Editing a nanobody against an antibiotic biosynthesis monooxygenase

The starting design is a nanobody whose CDR3 loop lies along a strand of its target, an antibiotic biosynthesis monooxygenase from Pseudomonadota.

Starting design: QVQLVESGGGLVQAGGSLRLSCAASGFTFGIYRMGWYRQAPGKEREFVAAINEGDGSTYYADSVKGRFTISRDNAKNTVYLQMNSLKPEDTAVYYCAVEAWERGPHLIYRIYWGQGTQVTVSS

Target: MIAVIATITLREHSRDAFLQRMKQLVPLVLEEEGCIEYGPYIDIDAPAGKFDQDANSVIMIERWESEAHLQAHSVAAHMQAYRQDVACWVVSVSLRVLEQA

Numbering runs sequentially along each chain, with no antibody scheme. Binder Leu107 and Tyr109 form backbone hydrogen bonds with target Leu95 and Val93. On a neighbouring target helix, binder Arg33 hydrogen-bonds to Gln80, Phe47 rests on Gln84, and Tyr37, Ile111 and Trp113 surround Ala87.

All structures and outcomes here are a model's predictions, unverified by experiment. Each mutant is built from and compared with the baseline, the best design so far. Residues are the binder's unless assigned to the target.

1. Problem: Leu107 pairs with target Leu95, while Ile108 grazes target Ser92 to Ser94. What is the likely effect of valine in place of Leu107 and leucine in place of Ile108? Solution: Likely a loss in binding. The mutant has no reliable placement on the target, so contacts cannot show which edit is responsible.

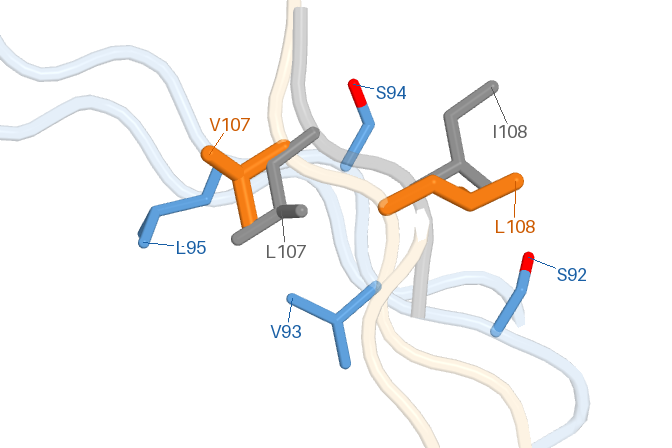
Valine at 107 and leucine at 108 near target Ser92 to Leu95, with old side chains gray, new ones orange and target residues blue. Only one of the repeated predictions is pictured each time, with dashes for its possible hydrogen bonds; the text counts only contacts that most of the models share.

2. Problem: In CDR1, Tyr32 skims target Gln80 and Arg83; Arg33 bonds to that glutamine but sits near the like-charged arginine. How do isoleucine in place of Tyr32 and glutamate in place of Arg33 compare with the baseline? Solution: The mutant probably underperforms it by far. Glutamate might seem a natural partner for target Arg83, yet the model finds no convincing complex for this pair of edits.

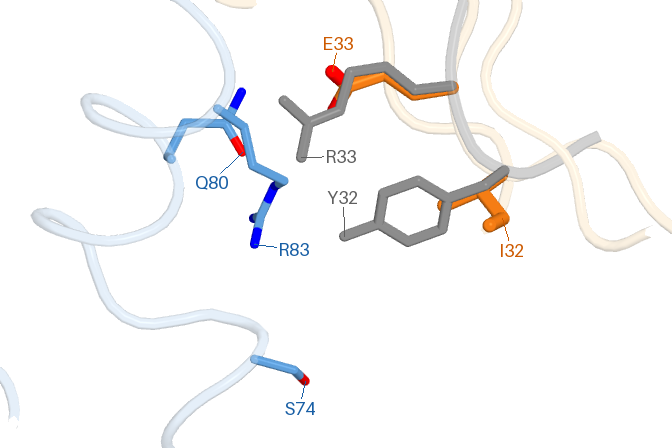
Isoleucine at 32 and glutamate at 33 near target Gln80 and Arg83.

3. Problem: Tyr109 holds target Val93 through its backbone. Does phenylalanine in place of Tyr109 damage binding? Solution: No, predicted binding is stable, and the baseline stays. The backbone bond persists, the ring packs against target Val93, and Ile108 settles against target Ser94. The hydroxyl appears dispensable.

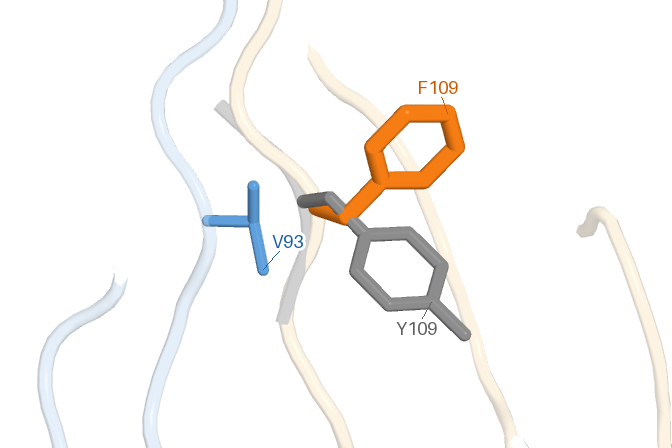
Phenylalanine at 109 beside target Val93.

4. Problem: Ile108 brushes the target strand, and Arg110 rests on target Ser92. Is a colleague right that glutamine in place of Ile108 with tyrosine in place of Arg110 binds more poorly? Solution: Yes, according to the prediction. The binder's position becomes uncertain, leaving no contacts to explain the loss.

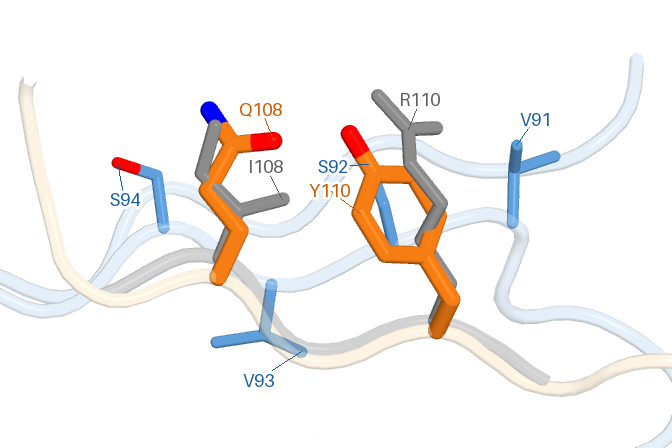
Glutamine at 108 and tyrosine at 110 near target Val91 to Ser94.

5. Problem: His106 hydrogen-bonds to target Ser94 and leans on target Arg96, while Ile108 makes only glancing contact. What should aspartate in place of His106 and threonine in place of Ile108 do? Solution: Likely a gain in binding, and this becomes the baseline. Asp106 keeps histidine's contacts and adds a salt bridge to target Arg96; Thr108 packs against and hydrogen-bonds to target Ser94. Both plausibly suit this polar face of the strand, though their contributions are not separated.

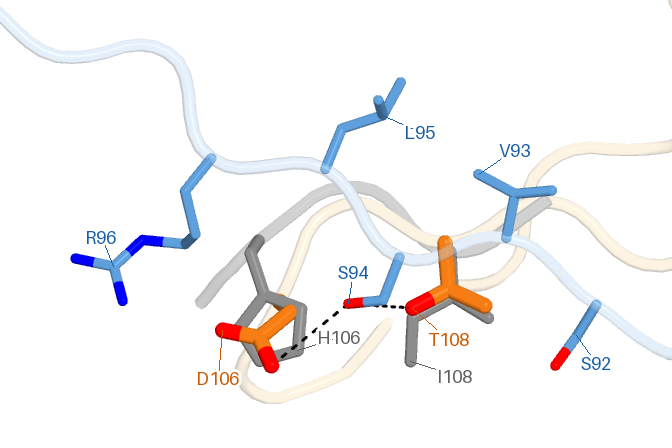
Aspartate at 106 and threonine at 108 along target Ser92 to Arg96.

6. Problem: Asp106 pairs with target Arg96, and both it and Thr108 bond to target Ser94. How do leucine in place of Asp106 and isoleucine in place of Thr108 fare? Solution: They probably fall far below the baseline. Leu106 still touches target Arg96, but the salt bridge and the bonds to target Ser94 vanish, and Ile111 loses its hold on target Val90 and Val91. Hydrocarbon apparently cannot replace polar partners here.

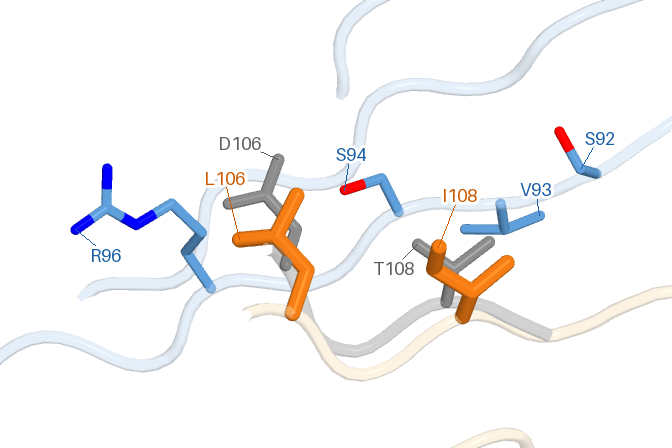
Leucine at 106 and isoleucine at 108 near target Ser94 and Arg96.

7. Problem: Arg33 hydrogen-bonds to target Gln80. Does glutamine in place of Arg33 harm binding? Solution: No, predicted binding improves, giving a new baseline. Gln33 keeps the bond without a positive charge, which may suit a helix bearing target Arg83. The gain comes although Ile111 loses its backbone bond to target Val91 and Arg45 approaches the like-charged target Arg11.

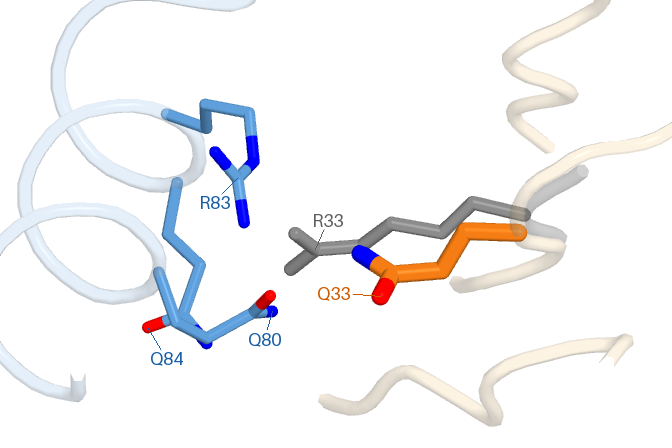
Glutamine at 33 near target Gln80, Arg83 and Gln84.

8. Problem: Tyr32 now hydrogen-bonds to target Arg83, and Tyr109 both pairs with and packs against target Val93. Do glutamate in place of Tyr32 and leucine in place of Tyr109 weaken binding, as a colleague suspects? Solution: No, binding is predicted to strengthen, and both edits are carried forward. Glu32 has no lasting target contact, Leu109 keeps the backbone bond, and Ile111 regains its bond to target Val91. A smaller hydrophobic side chain may let the strands pair better, or the negative charge may help at a distance; neither edit is isolated.

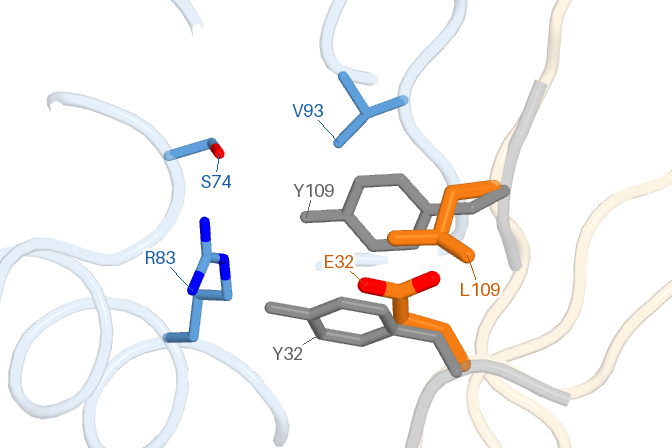
Glutamate at 32 and leucine at 109 with target Arg83 and Val93.

9. Problem: Asn52, in CDR2, has no steady contact with the target. What is the likely effect of serine in place of Asn52? Solution: Likely no real change, so the baseline stands. Serine does not engage the target either.

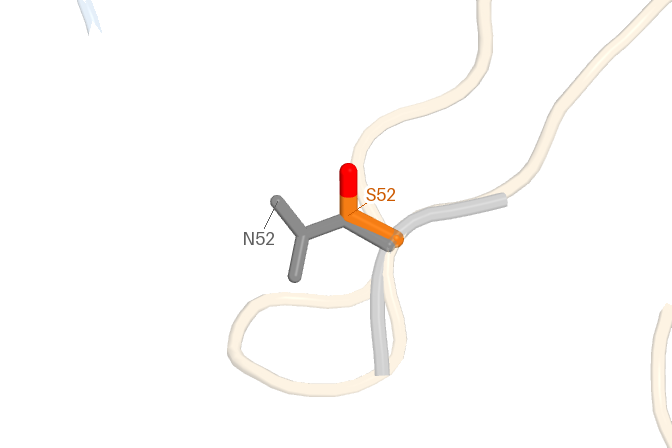
Serine at 52, with no target residue close enough to draw.

10. Problem: Gln33 bonds to target Gln80, and CDR3's Trp101 packs against target Leu95. How do serine in place of Gln33 and lysine in place of Trp101 compare with the baseline? Solution: They probably do far worse. Both contacts disappear, as does the bond from Thr108 to target Ser94. Serine may be too short, and lysine a poor cover for a hydrophobic leucine; either could drive the loss.

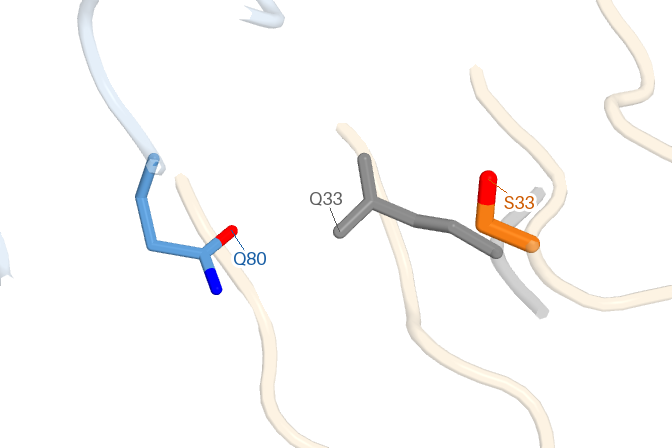
Serine at 33 near target Gln80.

11. Problem: Phe29, in CDR1, makes no persistent target contact. Does serine in place of Phe29 damage binding? Solution: No, modelled binding holds steady, and the edit is not kept. Ser29 also stays clear of the target, while Leu107 gains packing against target Leu95 without evident benefit.

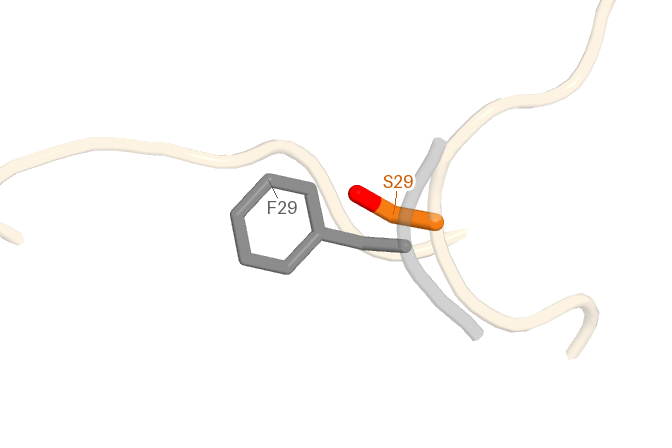
Serine at 29, with no target residue near enough to show.

12. Problem: Neither Phe29 nor Asn52 engages the target. Is a colleague right that serine in place of both binds more poorly? Solution: No, predicted binding is comparable, and the baseline remains. Leu107 again packs against target Leu95, but the serines seem as peripheral together as apart.

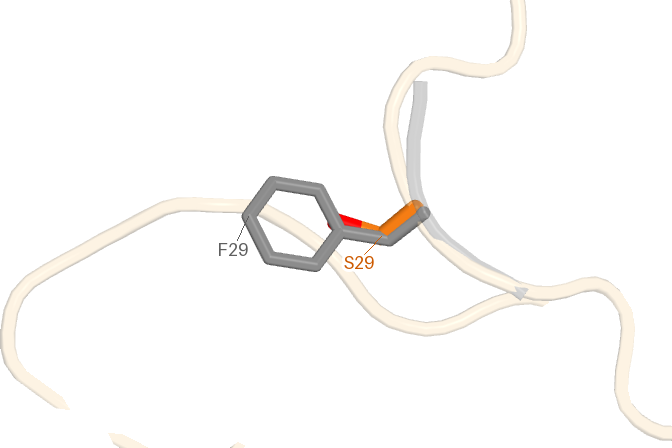
Serine at 29, with no target residue within drawing range.

13. Problem: Gly54, like its CDR2 neighbour Asn52, lacks a stable target contact. What should serine in place of Asn52 and valine in place of Gly54 do? Solution: Likely little, and neither is adopted. Even the bulkier valine finds no partner on the target.

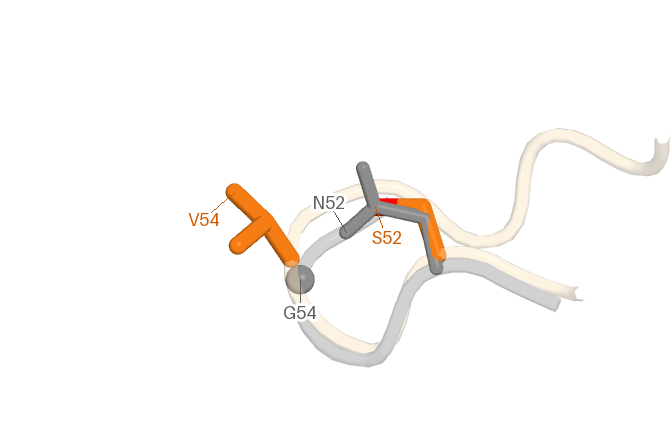
Serine at 52 and valine at 54, with no target residue nearby.

14. Problem: Leu107 pairs with target Leu95; Ile111 packs against target Ala87 and Val90 and pairs with target Val91. How do isoleucine in place of Leu107 and leucine in place of Ile111 fare? Solution: They probably trail the baseline by a wide margin. The backbone bonds survive and Tyr37 meets target Gln84, but Leu111 misses target Val90. Branching may matter at either position: the earlier valine at 107, branched next to the backbone like isoleucine, also belonged to a losing pair.

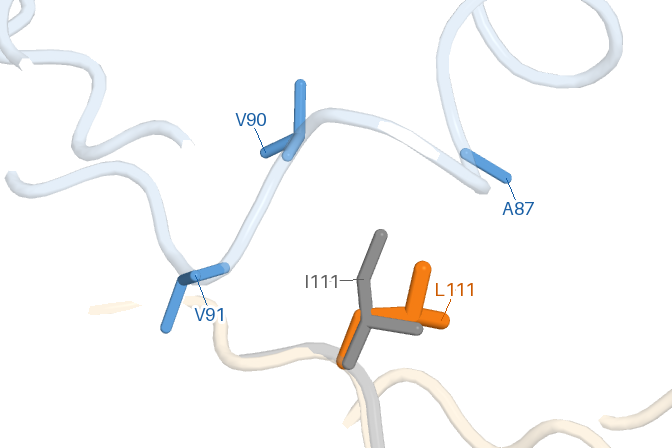
Leucine at 111 beside target Ala87, Val90 and Val91.

15. Problem: Arg110 lies against target Ser92. Does phenylalanine in place of Arg110 hurt binding? Solution: No, computed binding is about level, and the baseline is retained. The ring takes over the packing, so the charge seems unnecessary. Thr108 trades its hydrogen bond to target Ser94 for packing, and Trp101 and Leu107 lose their contacts with target Leu95; the contacts do not explain why this costs so little.

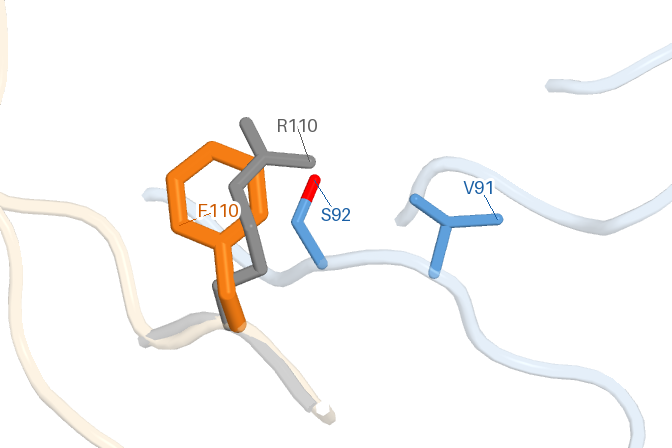
Phenylalanine at 110 beside target Val91 and Ser92.

16. Problem: Leu109 forms a backbone bond with target Val93. Does asparagine in place of Leu109 bind more poorly, as a colleague thinks? Solution: Yes, predicted binding is far weaker. That bond remains, but Ile111 loses its contacts with target Val90 and Val91. Since tyrosine, phenylalanine and leucine all serve here, hydrophobic bulk probably helps seat the loop.

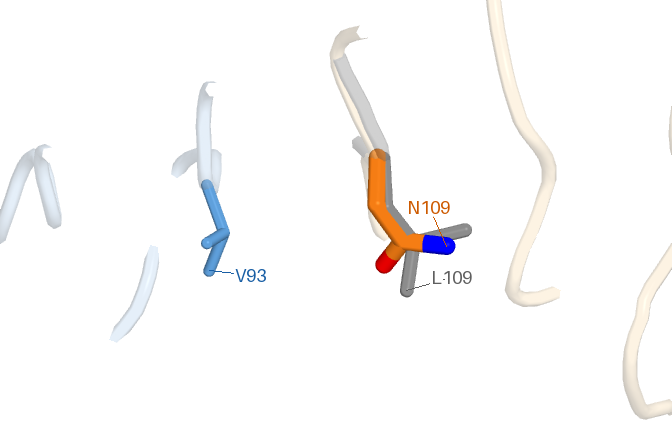
Asparagine at 109 beside target Val93.

17. Problem: Leu107 meets target Leu95 backbone to backbone. What is the likely effect of methionine in place of Leu107? Solution: Likely no real change, so leucine stays. The bond persists, suggesting that a flexible side chain of similar size fits too.

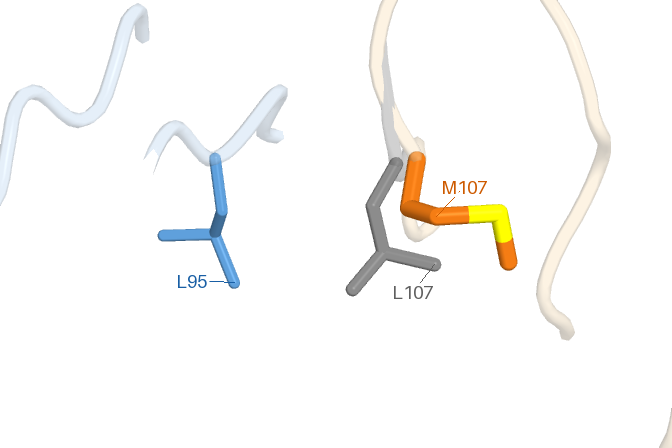
Methionine at 107 beside target Leu95.

The best design is mutant 8, which carries Glu32, Gln33, Asp106, Thr108 and Leu109. It is predicted to bind far better than the start, with a confidently modelled interface.

Final design: QVQLVESGGGLVQAGGSLRLSCAASGFTFGIEQMGWYRQAPGKEREFVAAINEGDGSTYYADSVKGRFTISRDNAKNTVYLQMNSLKPEDTAVYYCAVEAWERGPDLTLRIYWGQGTQVTVSS

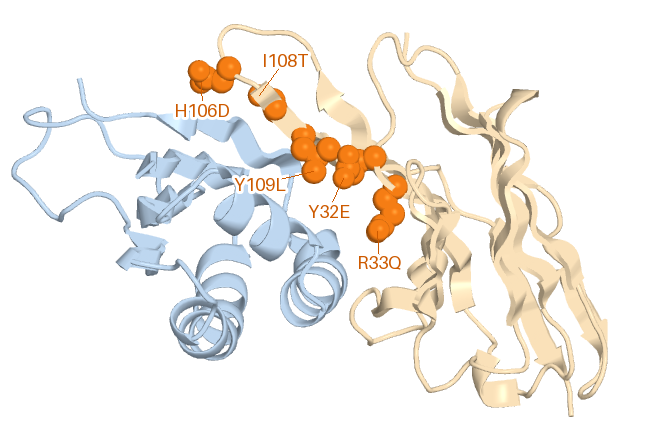
The whole final complex, with the target pale blue, the binder pale orange and side chains that differ from the start as orange spheres.

Against this target, the predictions favor a CDR3 whose positions 107, 109 and 111 pair backbones with target Leu95, Val93 and Val91. These positions suit hydrophobic side chains: leucine or methionine at 107, leucine at 109, and isoleucine at 111, where it reaches target Ala87 and Val90. Trp101 adds cover for target Leu95. The strand's other face suits polar partners, with aspartate at 106 for target Arg96 and threonine at 108 for target Ser94, while 110 accepts arginine or phenylalanine.

On the helix, the predictions favor neutral glutamine at 33 for target Gln80. The aromatics Tyr59, Phe47, Tyr37 and Trp113, never varied, cover the helix from target Gln80 to Ala87. Edits at 29, 52 and 54 offer little. The clearest thing to avoid is asparagine at 109. Hydrophobic residues at both 106 and 108, valine or isoleucine at 107, leucine at 111, serine or glutamate at 33, and lysine at 101 also look risky, though each appears only in paired edits.